# Tuning a minibinder against a Mytilus globin

The target is a globin domain-containing protein from Mytilus.

Target sequence: MTDGLILMTEDTRIRVKKVWKKFSNKQEDMYELGIAMFEQLFKRKPETKKLFSFDENNPDRWRMVKSHIRLLFDMIGEAVGSLDDQASMTPVLENLGNRHFHYGVKQDFYLVFGECLIHAVEEALGDSFTDKDKDAFMTLYHWVGGCIVKGIAMESYK

Starting binder: PSEEEKEKIHKKFNKLYEEYMKRYAKALKEAREKGDPKLALEVILDFGSGYYILVANYLAALQ

Every structure and binding effect here is a computational prediction, plausible but not measured.

## Candidate 1

With A to Q at position 40 and L to H at position 59, predicted engagement with the target fades sharply. Binder A40 originally rests against target E78, and L59 against target S53. The variant cannot be placed reliably, so crowding by the larger glutamine is only a guess. The starting design remains the incumbent.

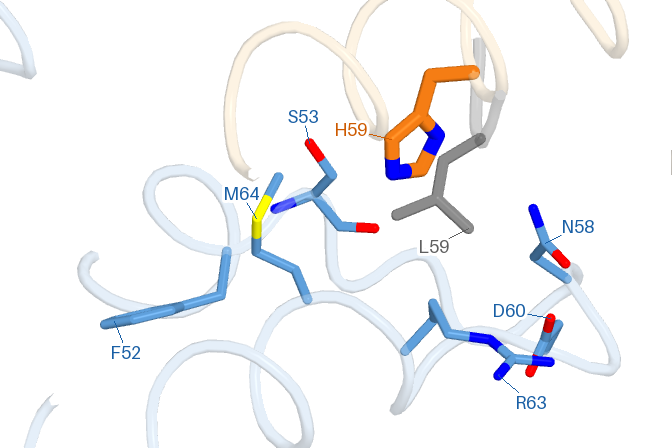
L to H at position 59, overlaid on the earlier pose near target S53 and N58, with the old side chain gray, the new one orange and target residues blue. Only one of the repeated predictions is pictured each time, with dashes for its possible hydrogen bonds; the text follows the consensus of the predictions, so the two can differ.

## Candidate 2

N to D at position 14 and L to F at position 62 register a drop in predicted affinity. The aspartate turns a glancing contact with target R63 into a salt bridge, while the phenylalanine finds no lasting partner. Binder Y51 gains contact with target H68, and binder K38 leaves target S88. These mostly favorable-looking changes do not explain the decline.

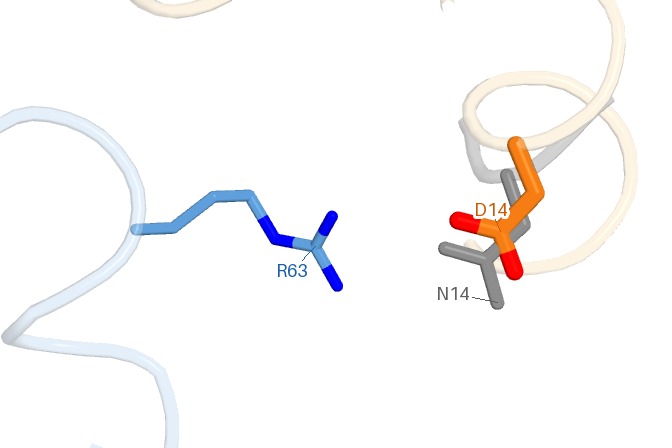
N to D at position 14, beside target R63.

## Candidate 3

In this binder, K to N at position 38, L to Y at position 45 and L to S at position 62 are predicted to reduce binding greatly. The incumbent's K38 lies against target S88 and V92, and its L45 against target L96 and R99. Tyrosine may be too bulky there, but the candidate has no dependable bound structure to check.

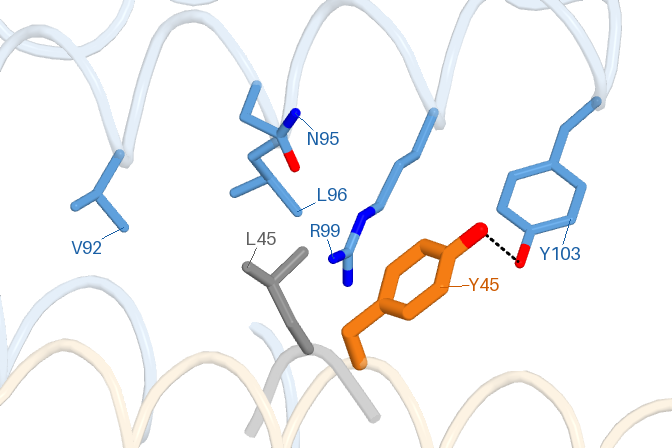
L to Y at position 45, near target L96 and R99.

## Candidate 4

Against the incumbent, P to H at position 37 with L to A at position 45 wins on predicted binding. Histidine keeps proline's contacts with target S82 and M89 and adds hydrogen bonds, which proline cannot donate, to target E78 and the G81 backbone. Alanine gives up target L96 but retains the backbone hydrogen bond to target R99. Either substitution could be responsible, and both carry forward.

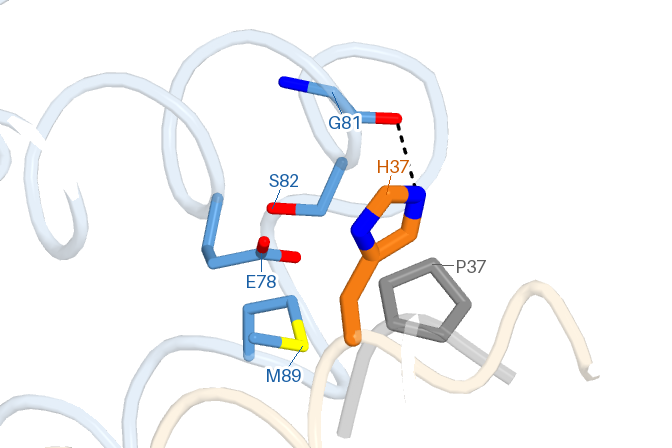
P to H at position 37, among target E78, G81, S82 and M89.

## Candidate 5

With L to F at position 41, Y to L at position 52 and L to F at position 62, predicted affinity goes down. Binder F41 stays among target M75, M89, V92 and L93, trading E78 for L96. Binder L52 gains packing against target M64 and Y103, while position 62 stays unengaged. Binder H37 loses target M89, perhaps because the ring at 41 crowds their shared patch.

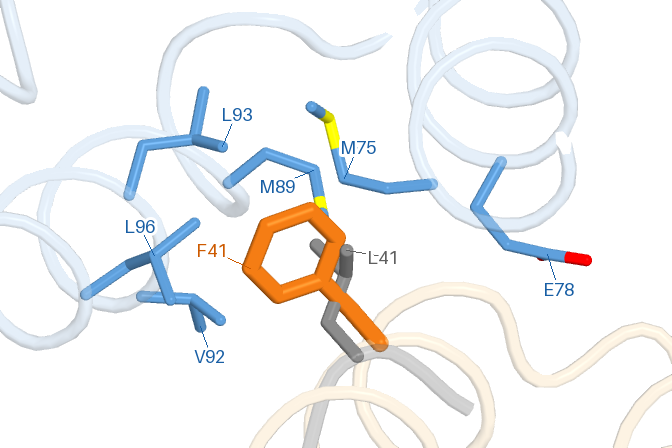
L to F at position 41, with target M75, M89, V92, L93 and L96.

## Candidate 6

Built into the incumbent, Y to R at position 24 and L to P at position 28 greatly loosen modelled binding. Both original residues touch target D74, the tyrosine through a hydrogen bond, and neither replacement does. Arginine bonds to target S67 but brings its positive charge close to target R70. Proline may also strain the binder's first helix.

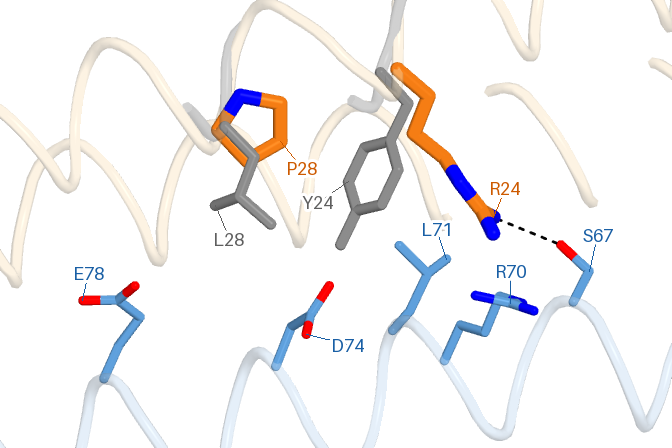
Y to R at position 24 and L to P at position 28, facing target S67, R70 and D74.

## Candidate 7

With I to N at position 44 and A to E at position 45, engagement is expected to fall steeply. The incumbent's I44 nestles against target L71, D74 and M75, and its A45 against target R99. No trustworthy pose emerges, but polar replacements plausibly suit this largely greasy stretch poorly.

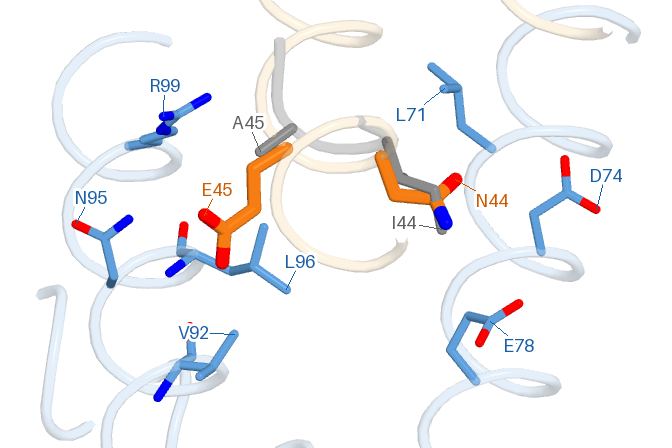
I to N at position 44 and A to E at position 45, overlaid on the earlier pose near target L71, D74 and R99.

## Candidate 8

Y to E at position 17 and D to V at position 46 leave predicted affinity roughly flat. Position 17 exchanges a hydrogen bond to target S67 for a salt bridge with target R63. Valine forfeits the salt bridge to target R99, and binder A45 loses its backbone bond to that arginine. Gain and loss may cancel, and the incumbent stays.

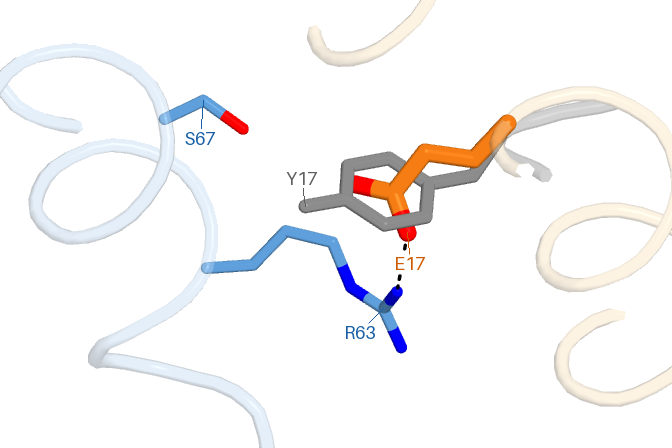
Y to E at position 17, near target R63 and S67.

## Candidate 9

In this binder, E to D at position 18 and A to Q at position 56 boost predicted binding. Neither original residue holds a steady contact. Now binder D18 forms a salt bridge with target R63, while Q56 only grazes target S53. The shorter acid may position its charge better, though its effect is not isolated. Both substitutions join the incumbent.

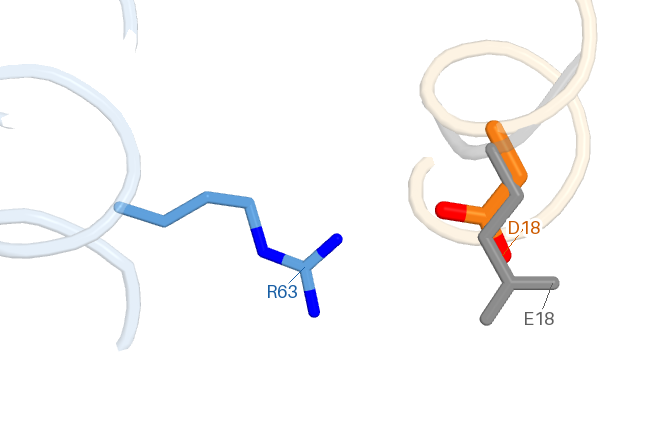
E to D at position 18, beside target R63.

## Candidate 10

Against the incumbent, A to Q at position 45 with Y to M at position 58 loses heavily on computed binding. Glutamine adds hydrogen bonds to target N95 and the V92 backbone, and reaches target L96. Methionine, however, surrenders tyrosine's hydrogen bond to target D60 and its packing against target D60 and M64. That loss may dominate, or the larger residue at 45 may fit poorly despite its contacts.

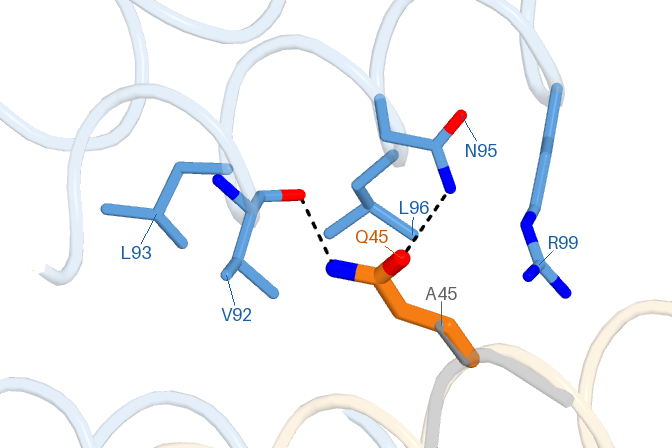
A to Q at position 45, with target V92, N95, L96 and R99.

## Candidate 11

With R to Y at position 32 and H to N at position 37, predicted affinity drops sharply. Tyrosine leans on target E78 but, being neutral, cannot replace arginine's salt bridges to target D74 and E78. Asparagine merely skims target E78, G81 and S82, losing histidine's hydrogen bonds. Both changes probably weaken the hold on this acidic patch.

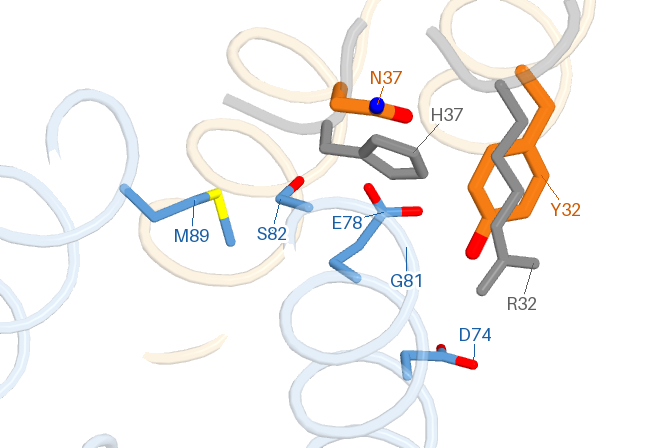
R to Y at position 32 and H to N at position 37, near target D74, E78 and G81.

## Candidate 12

Introduced into the incumbent, D to I at position 46 and V to A at position 55 loosen modelled binding. Target R99 again loses its salt bridge and its bond to binder A45's backbone. Alanine still touches target M64, but binder Y51 loses its hydrogen bond to target S67. Unlike candidate 8, this one has no new salt bridge that might compensate.

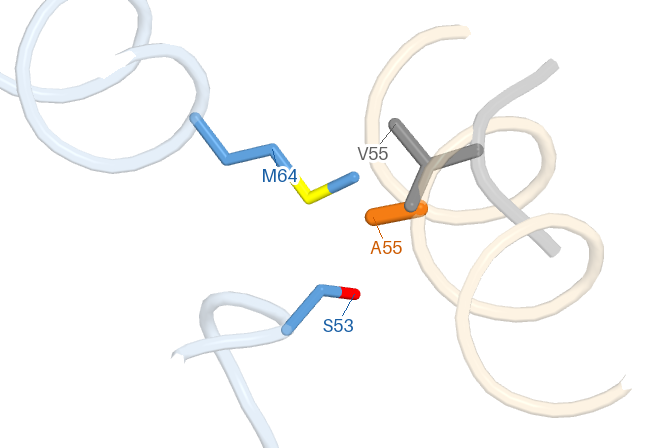
V to A at position 55, near target S53 and M64.

## Candidate 13

With A to G at position 45 and V to E at position 55, predicted engagement holds about steady. Glycine loses the packing against target R99 but keeps the backbone hydrogen bond, which needs no side chain. Glutamate maintains contact with target M64 and bonds to target S53, while binder Y58 slips off M64. The trades appear to balance, and neither substitution is kept.

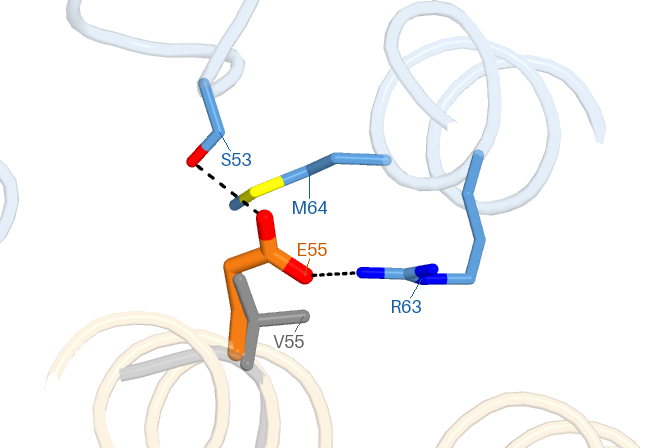
V to E at position 55, with target S53, R63 and M64.

## Candidate 14

F to L at position 13, D to E at position 18 and V to I at position 55 come out lower in predicted affinity. Position 13 shifts from target M64 to R63, while position 55 stays on M64. Binder Y17 and Y58 lose packing against target R63 and M64, respectively. Lengthening the acid at 18 removes its salt bridge to R63, consistent with aspartate fitting better.

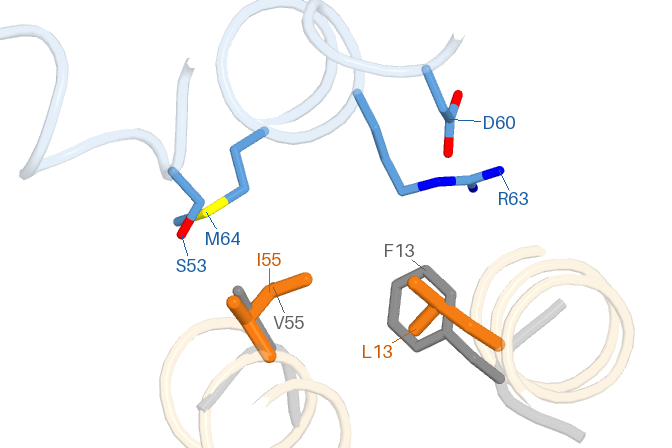
F to L at position 13 and V to I at position 55, near target R63 and M64.

## Candidate 15

In this binder, R to M at position 32 and L to V at position 59 are expected to reduce binding substantially. Position 59 only brushes the target either way, whereas methionine abandons the salt bridges to target D74 and E78. Binder Y17 and Y58 also shed packing, but the parallel with candidate 11 makes the missing charge the likelier cause.

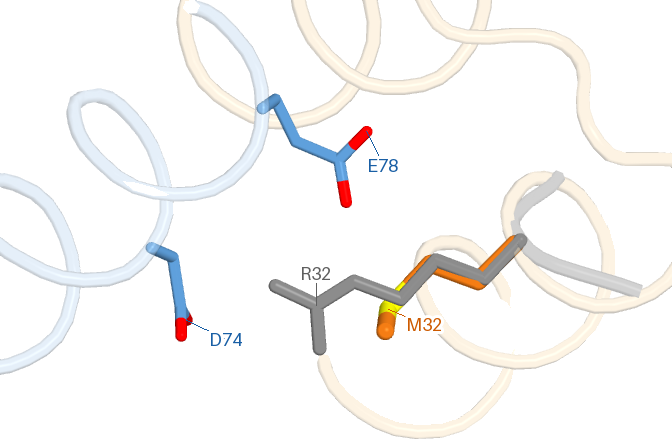
R to M at position 32, facing target D74 and E78.

## Candidate 16

Against the incumbent, F to V at position 13 with Y to R at position 51 loses on predicted binding. Valine scarcely reaches target M64, which phenylalanine covered. Arginine trades tyrosine's hydrogen bond to target S67 for one to the M64 backbone, and lies against target F52, S67 and H68. Losing both aromatic rings around M64 may outweigh new contacts from binder N14 and Y17.

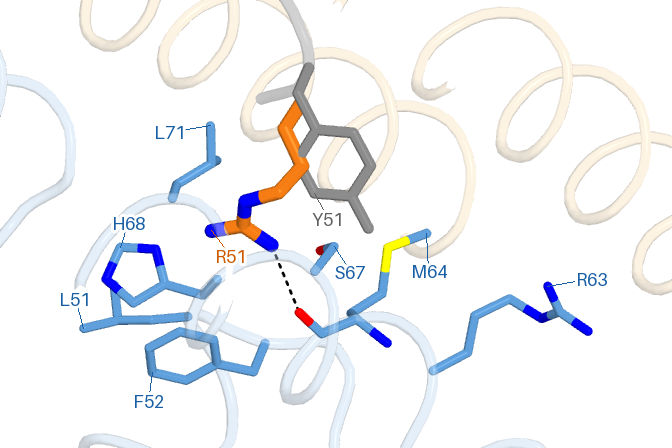
Y to R at position 51, among target F52, M64, S67 and H68.

## Candidate 17

With Y to D at position 17, H to K at position 37 and G to I at position 48, predicted affinity goes up. Aspartate keeps the hydrogen bond to target S67 and adds a salt bridge with target R63. Lysine retains the bond to target G81's backbone but lets go of target E78, S82 and M89. Where glycine made only faint contact, isoleucine reaches target L71, M75 and L96.

Filling that hydrophobic space and pairing with R63 plausibly outweigh the losses, which include binder R32's bridge to target D74. No substitution is tested alone, and all three carry forward.

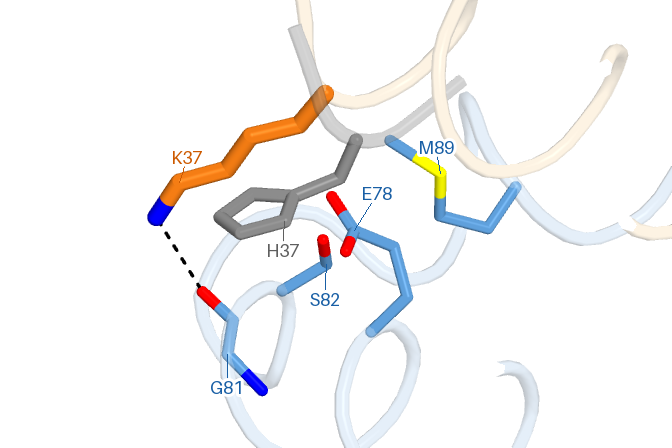
H to K at position 37, near target E78, G81, S82 and M89.

## What this target wants

The best design overall is candidate 17: PSEEEKEKIHKKFNKLDDEYMKRYAKALKEAREKGDKKLALEVIADFISGYYILVQNYLAALQ

It differs from the start at D17, D18, K37, A45, I48 and Q56. Its interface is confidently modelled, and its predicted binding is far better.

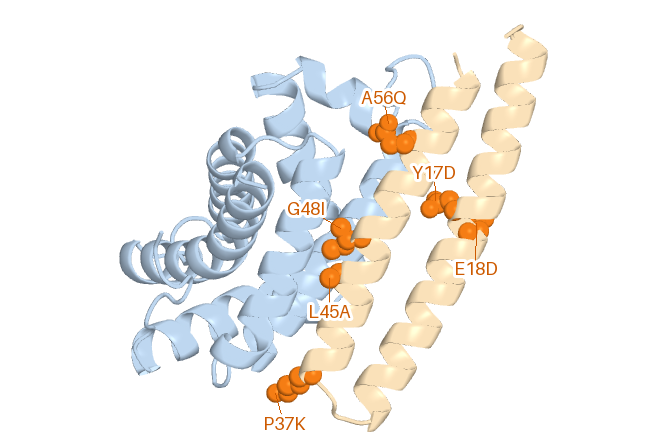
The final complex, with the target pale blue, the binder pale orange and side chains that differ from the start as orange spheres.

The predictions favor a hydrophobic center on the binder's second helix, where L41, I44 and I48 cover target L71, M75, M89, V92, L93 and L96. Nearby position 45 seems best kept small, as alanine or glycine.

Around that center, they favor complementary charges: binder D17 and D18 for target R63, binder R32 for target E78, and binder D46 for target R99. At position 37, histidine or lysine can donate a hydrogen bond to target G81's backbone. Aromatic residues appear worth keeping, with binder Y24 bonding to target D74, Y51 bonding to target S67, and F13 and Y58 resting on target M64.

The predictions disfavor candidates that neutralize position 32, make 44 polar, enlarge 41 or 45, or put arginine at 24 alongside proline at 28. Because substitutions always come in groups, each preference is an inference, and an extra salt bridge or hydrogen bond does not guarantee better predicted binding.